# Designing a minibinder against a C-type lysozyme inhibitor domain

The target was a C-type lysozyme inhibitor domain-containing protein from Vibrionales.

Target sequence: MKALLIASLCTVALFGCSKSAAPETESAVSDDQFVIYQCESDASFKVAYLGDEKAVLRLPENEYRLTQIAAGSGTKYILDDGTSELINSVTLRTKGDNARLELGRVIYKNCRK

Starting binder sequence: SEEYLERYERLRELFRRARELGGEEEFEREYREFIREMYADDPAVSEDEIRELIRRGVELYRREFAGRSPEEVEELIDRFL

Co-folded model of the target and the binder:
Amino acid sequence: MKALLIASLCTVALFGCSKSAAPETESAVSDDQFVIYQCESDASFKVAYLGDEKAVLRLPENEYRLTQIAAGSGTKYILDDGTSELINSVTLRTKGDNARLELGRVIYKNCRK
Amino acid sequence: SEEYLERYERLRELFRRARELGGEEEFEREYREFIREMYADDPAVSEDEIRELIRRGVELYRREFAGRSPEEVEELIDRFL
């Protein structure tokens, strides 16, 4: 069932006036907190582990907020967007110095910090 | 990436062929091989994680795909995969 609110400009006032919030990930995390992972094929990415089961994944064009979920050994983080692991678009797995990042349809493998 | 797309198509075909493969037991065998190949020799992915990935995939098959008609399987593949 589709919502009908998309046709009303009056409801846009309820919807479109809230533009004060910047992306929250950039304001709270300094460059010192990021760990660099070097991967196959000259790929790399950075991760800041914030504690409280949160992390920030940084790539040249984007940042993603991650939340930790249960793993057997090592750690596993997914995109903090309320979706389950099965359909989530980002998965970061780490074990010791090793990492693997699946970002949408892109795989960064054999990554090391 | 093209590697990802190829693996994805193999996965879709596995779910499609499950009825012809003799059901859940054959699905599990082929799915286990698929997962182990996909994560082979990756030091960031533990054996415990591989076993859990296999378990979850077999459970999805059992819950959603087992006993379905060919037409239903195609709809489920489009929905879940």

All structures and outcomes described here were predicted by computer, and none was measured in an experiment.

Trial 1. The substitution E49R was predicted to bind far worse than the starting design, which remained the template, meaning the best design so far. In the binder's helix 3, Glu49 had formed salt bridges with target Lys76 and Arg93. Arginine presumably turned that attraction into repulsion, and the variant could not be placed reliably on the target.

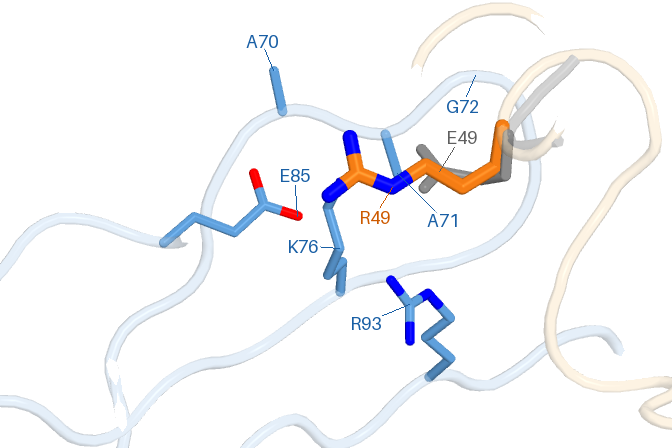
E49R overlaid on the earlier pose near target Lys76, Glu85 and Arg93, with the old side chain gray, the new one orange and target residues blue. Dashes in these pictures mark polar contacts in a single prediction; only those that persist from model to model count as bonds in the text.

Trial 2. Together, L5I and A44G were expected to hurt greatly and were dropped. Binder Leu5 in helix 1 had no consistent target contact, whereas Ala44, in the loop between helices 2 and 3, had rested against target Asn98 and Ala99. No dependable complex emerged. Glycine removes a methyl group and loosens the backbone, a plausible cause that this pair did not isolate.

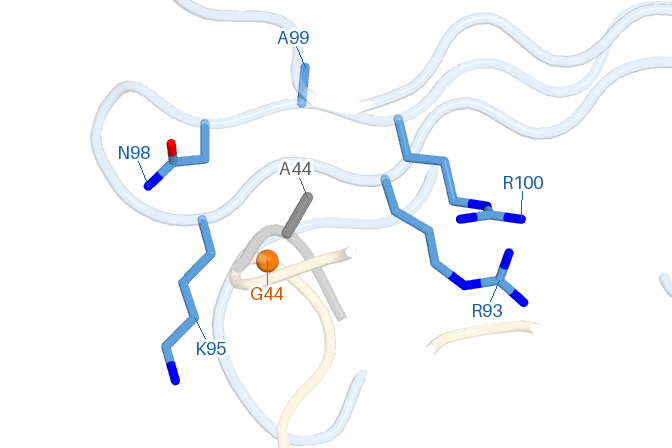
A44G overlaid on the earlier pose, beside target Asn98 and Ala99.

Trial 3. Y4D was predicted to bind better and became the template. In helix 1, binder Tyr4 had packed against target Arg105 and Ile107; aspartate instead hydrogen-bonded to the Ile107 backbone. Binder Tyr39 also gained packing with target Glu102, and binder Arg7 no longer lay near the similarly charged target Arg100. A small, negative hydrogen-bond acceptor apparently suited this basic region better than an aromatic ring.

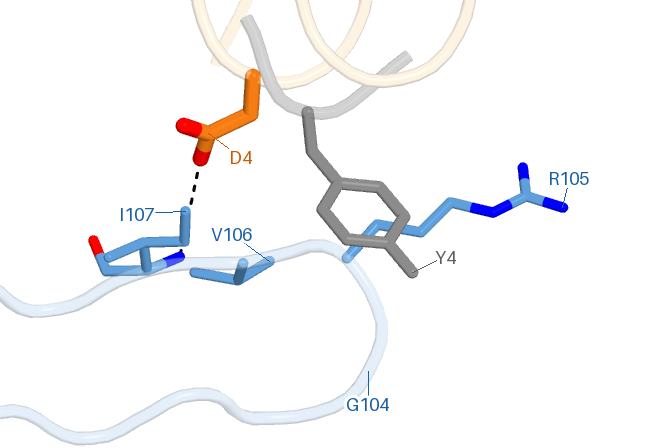
Y4D with target Arg105, Val106 and Ile107.

Trial 4. With E49W and L53Y, the design was expected to be a much weaker binder, so the template stood. Tryptophan could not replace binder Glu49's salt bridges to target Lys76 and Arg93, while tyrosine added bulk one helical turn away, where Leu53 had only grazed target Arg93. Lost charge, crowding or both may explain why no convincing binding mode was found.

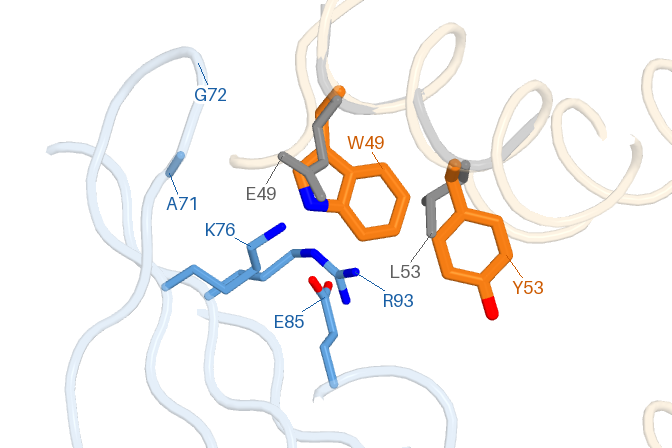
E49W and L53Y overlaid on the earlier pose, near target Lys76 and Arg93.

Trial 5. Y8Q with Y39F was predicted to bind far worse and was discarded. Binder Tyr8 in helix 1 had packed against and hydrogen-bonded to target Arg105. Binder Tyr39 in helix 2 had lain against target Arg100 and Glu102, hydrogen-bonding to the latter. Phenylalanine keeps the ring without the hydroxyl, so that bond may have mattered, but the variant's placement was uncertain and Tyr8 had changed too.

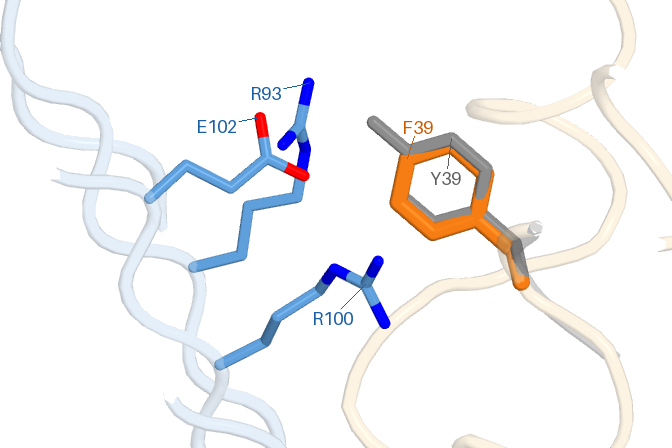
Y39F overlaid on the earlier pose, near target Arg100 and Glu102.

Trial 6. D4P and D42L were expected to hurt severely, and neither was kept. Proline lacks the carboxylate of binder Asp4, which had bonded to the target Ile107 backbone, and can distort a helix. Leucine could not form the salt bridge that Asp42, in the binder loop, had made with target Arg100. Either loss could account for the absence of a credible complex.

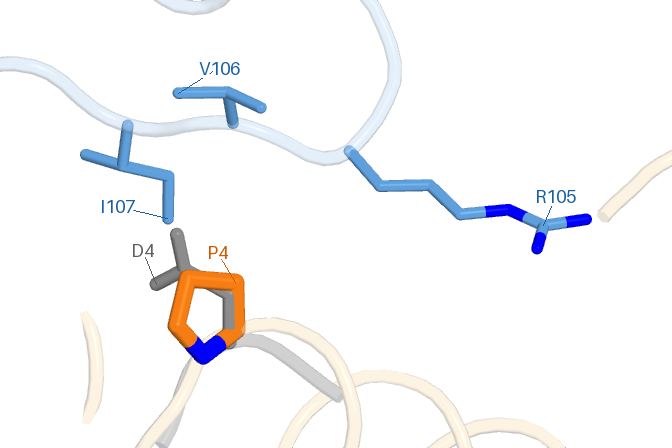
D4P overlaid on the earlier pose, beside target Arg105, Val106 and Ile107.

Trial 7. The variant carrying D4M and Y8D was predicted to bind worse and was set aside. Binder Met4 traded the backbone hydrogen bond for packing against target Arg105, Val106 and Ile107. Binder Asp8 replaced tyrosine's contacts with a salt bridge to target Arg105. These gains apparently did not offset the losses, especially as binder Arg12 and Arg56 now lay near target Arg105 and Arg93, respectively.

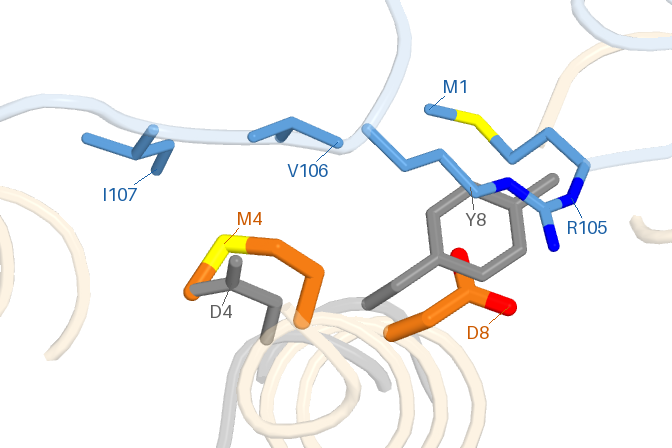
D4M and Y8D with target Arg105, Val106 and Ile107.

Trial 8. Combining R7P with Y39L gave what was expected to be a far weaker binder, leaving the template unchanged. Proline removed binder Arg7's positive charge near target Lys109, but probably disrupted helix 1. Leucine lacked both the ring and the hydroxyl that binder Tyr39 had presented to target Arg100 and Glu102. The bound arrangement was too uncertain to interpret.

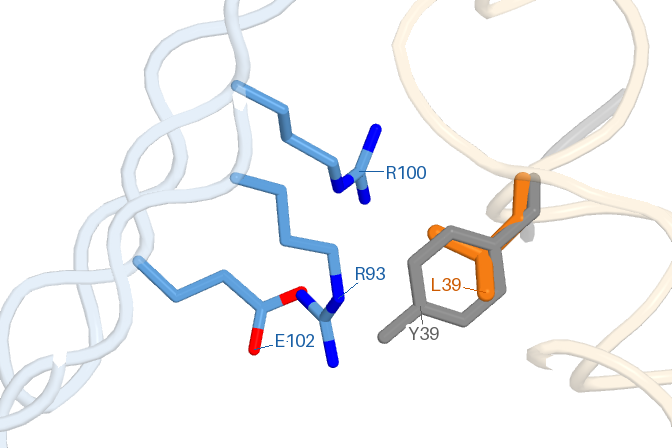
Y39L with target Arg93, Arg100 and Glu102.

Trial 9. A44E alone was predicted to bind much worse and was rejected. Binder Ala44 had fitted against target Asn98 and Ala99, whereas the glutamate variant found no well-defined position on the target. Despite the basic target residues nearby, this spot probably had little room for a long, charged side chain.

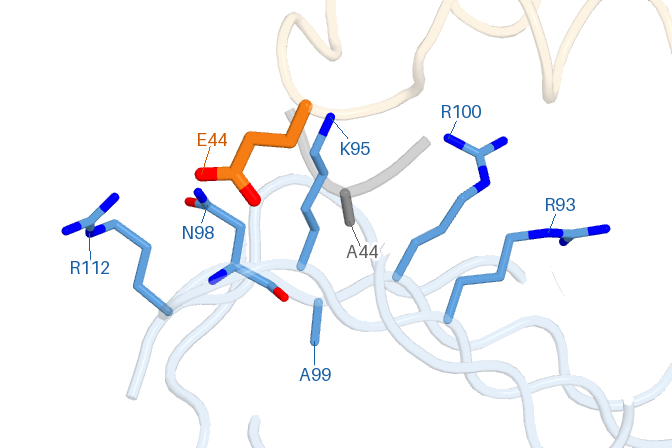
A44E overlaid on the earlier pose, among target Lys95, Asn98, Ala99 and Arg100.

Trial 10. A44D and S46A were jointly expected to hurt badly and were not retained. Aspartate, although shorter than glutamate, still brought charge and bulk to binder position 44. Alanine removed the hydroxyl of binder Ser46, a loop residue that had hydrogen-bonded to target Ser73. No reliable complex was obtained, and trial 9 suggested that the first substitution might have been enough.

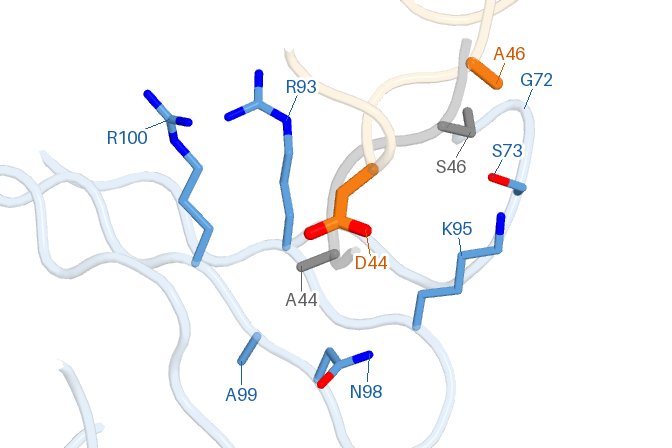
A44D and S46A with target Ser73, Asn98 and Ala99.

Trial 11. R7E plus Y39W was predicted to bind far worse, so the template stayed. Glutamate at binder position 7 might have attracted target Lys109, but tryptophan changed the size and hydrogen-bonding geometry of the binder residue facing target Arg100 and Glu102. Like both earlier variants lacking Tyr39, this one could not be positioned with confidence, although each carried a second substitution.

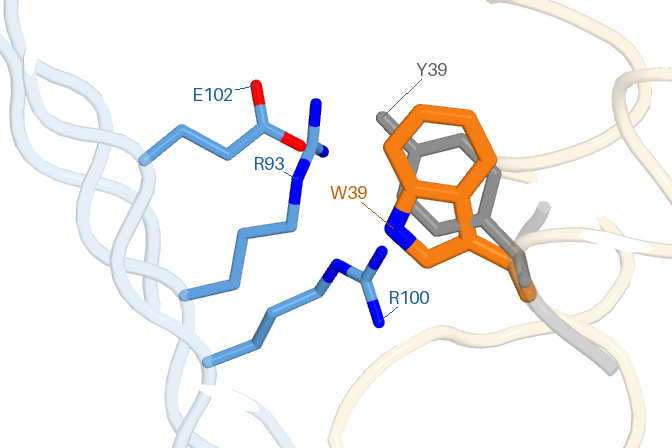
Y39W with target Arg93, Arg100 and Glu102.

Trial 12. With M38D and S46G, the design was expected to be a much stronger binder, and both entered the template. In helix 2, binder Met38 had hydrogen-bonded to target Arg100 through its backbone; aspartate formed a salt bridge instead. Binder Gly46 kept a hydrogen bond to target Ser73, using its backbone. Nearby, binder Asp48 gained packing against target Gly72, and binder Glu49 bonded to that glycine's backbone. Charge pairing and a more adaptable loop may both have contributed.

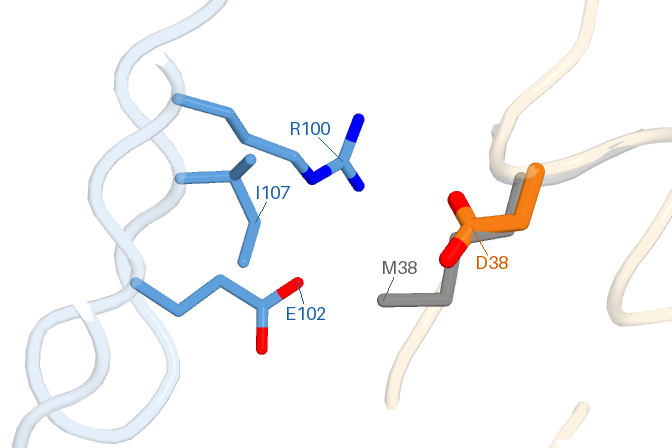
M38D with target Arg100, Glu102 and Ile107.

Trial 13. The pair Y31L and V73I was predicted to bind worse and was not carried forward. These binder positions, in helices 2 and 4, made no persistent target contact before or after substitution. The contacts therefore did not explain the result.

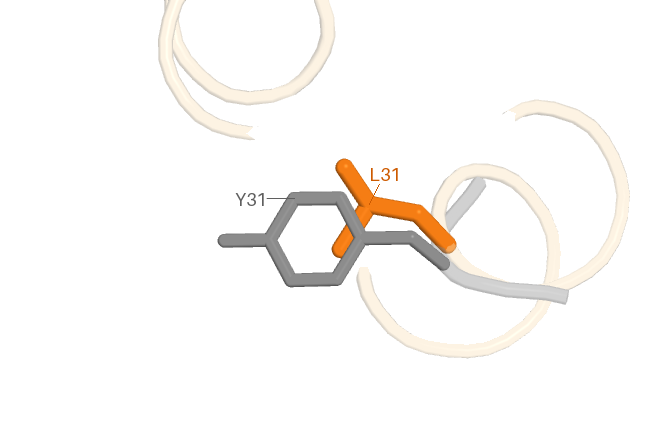
Y31L, with no target residue close enough to draw.

Trial 14. E6R and R62I were expected to leave binding about the same, and the template was kept. Neither binder position, in helices 1 and 3, engaged the target consistently with either side chain. That probably explains why substantial changes in charge were tolerated.

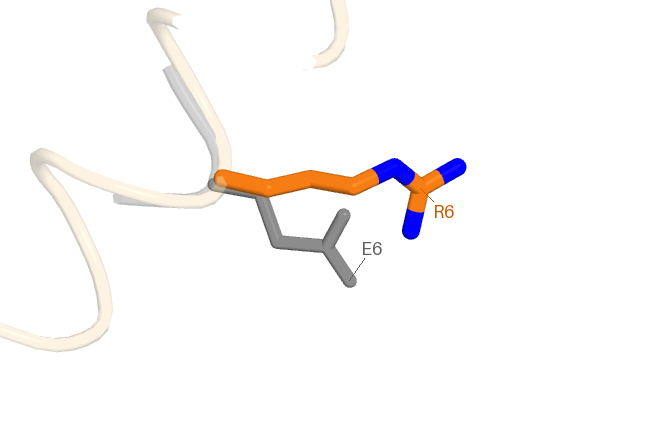
E6R, with no target residue within drawing distance.

Trial 15. D4V together with G46A was predicted to bind much worse and was dropped. Binder Val4 touched target Val106 and Ile107 but lost aspartate's hydrogen bond to the target backbone. Binder Ala46 only brushed target Ser73 and Lys95, without glycine's hydrogen bond. Binder Glu3 also lost its salt bridge to target Lys109, and binder Glu49 its packing against target Gly72 and Lys76, suggesting that the disturbance spread to neighbours.

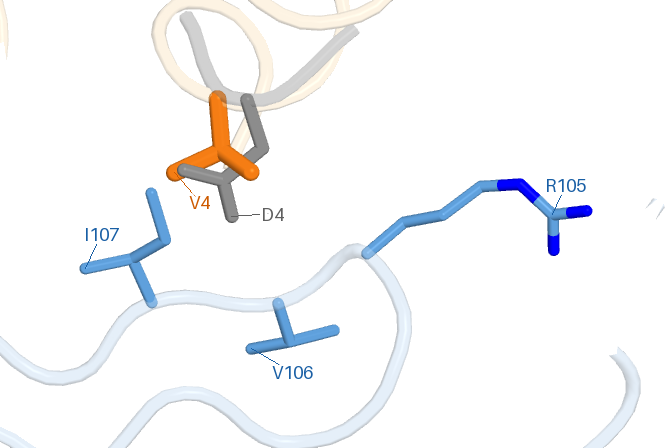
D4V with target Arg105, Val106 and Ile107.

Trial 16. On its own, D4N was expected to hurt, so binder Asp4 stayed. Asparagine packed against target Val106 and Ile107 but did not keep the hydrogen bond to the Ile107 backbone. Because the two side chains are nearly the same size, the comparison pointed to the charged carboxylate as the useful feature.

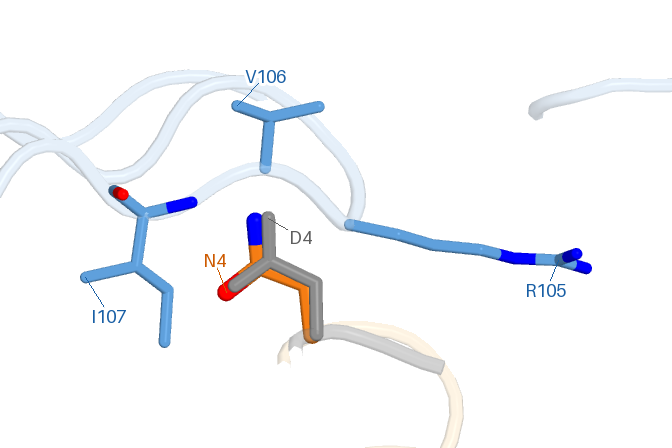
D4N with target Arg105, Val106 and Ile107.

Trial 17. A design bearing D38Y and A44E was expected to be a far weaker binder and was discarded. Tyrosine removed the charge that had paired binder Asp38 with target Arg100, while glutamate again replaced the small binder residue against target Asn98 and Ala99. No trustworthy pose resulted. Since A44E had been so damaging alone, the cost of D38Y could not be judged.

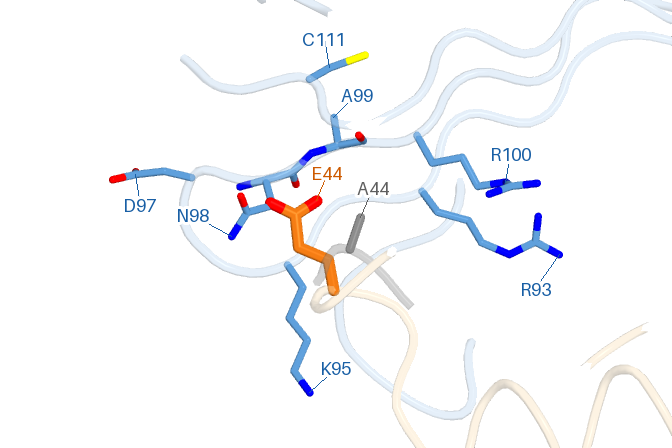
A44E overlaid on the earlier pose, near target Asp97, Asn98, Ala99 and Arg100.

Trial 18. Y8S and D42E were expected to help, and both joined the template. Binder Ser8 still packed against target Arg105, as tyrosine had. Binder Glu42 kept the packing and salt bridge with target Arg100, adding contact with target Lys109 and a hydrogen bond to the target Asn110 backbone. Binder Asp38 gained a backbone hydrogen bond to target Arg100, and binder Ala44 reached target Thr94, although binder Arg12 approached the like-charged target Arg105. Glutamate's extra reach offered a plausible explanation, but neither substitution was tried alone.

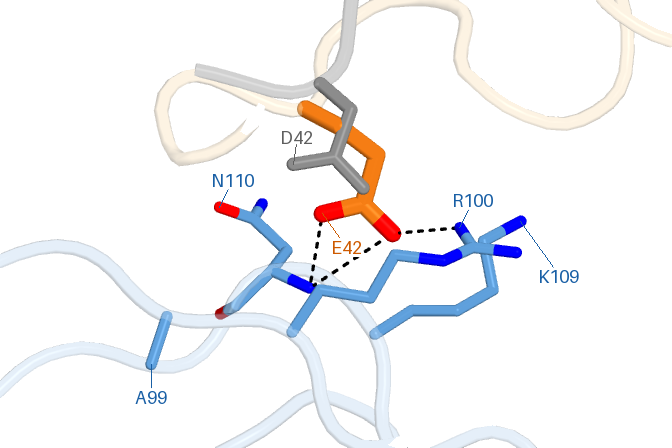
D42E with target Arg100, Lys109 and Asn110.

Trial 19. A44G with R79L was predicted to bind far worse, and the template held. Binder Ala44 had nestled against target Thr94, Asn98 and Ala99, whereas binder Arg79 in helix 4 had made only glancing contact with target Ile87. As in trial 2, the variant had no clear binding mode, making the shared glycine substitution the likelier cause.

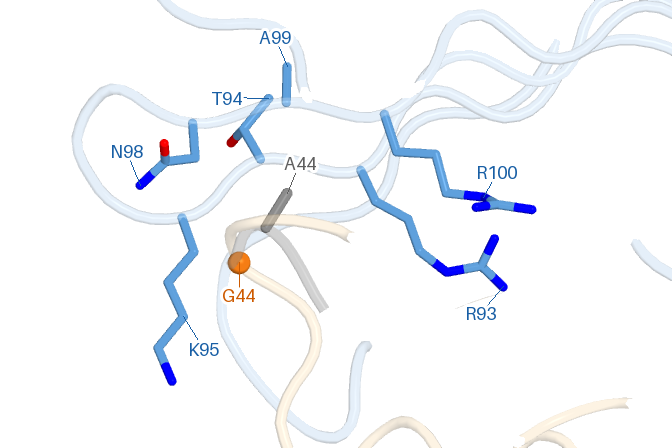
A44G overlaid on the earlier pose, beside target Thr94, Asn98 and Ala99.

The best design overall came from trial 18. It carried Y4D, Y8S, M38D, D42E and S46G, and was predicted to bind far better than the starting design.

Final binder sequence: SEEDLERSERLRELFRRARELGGEEEFEREYREFIREDYADEPAVGEDEIRELIRRGVELYRREFAGRSPEEVEELIDRFL

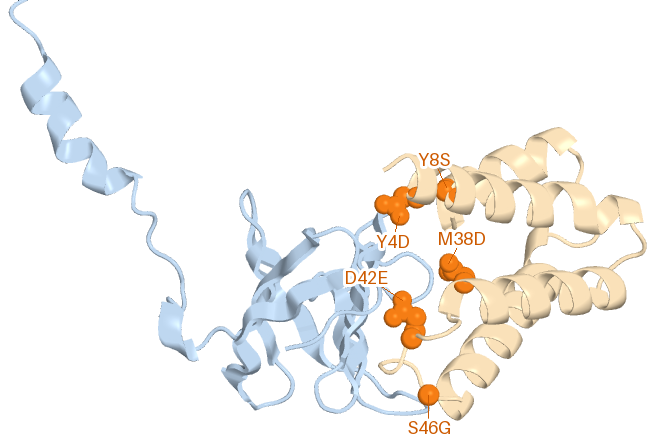
The whole final complex, with the target pale blue, the binder pale orange and side chains that differ from the start as orange spheres.

Overall, the predictions favored a binder that met this target's basic side chains with well-placed acids. Binder Glu49 paired with target Lys76 and Arg93, while binder Asp38 and Glu42 converged on target Arg100. At binder position 4, aspartate was preferred to tyrosine and asparagine in direct comparisons, although in the final model it packed against target Val106 and its earlier hydrogen bond was no longer evident.

The predictions also favored small residues in the binder loop: alanine at position 44, against target Thr94, Asn98 and Ala99, and glycine at position 46, beside target Ser73. Tyrosine appeared to suit binder position 39, where it could both pack against target Arg100 and hydrogen-bond to target Glu102, while serine sufficed at binder position 8. The evidence for positions 8, 38, 39, 42 and 46 came only from paired substitutions and was correspondingly less certain.

The clearest changes to avoid, by these predictions, were reversing the charge of binder Glu49 and placing an acid at binder position 44. Glycine at 44, replacement of Tyr39 and proline in helix 1 also appeared only in binders predicted to be much weaker. Added negative charge seemed to help only where the side chain had both room and a partner on the target.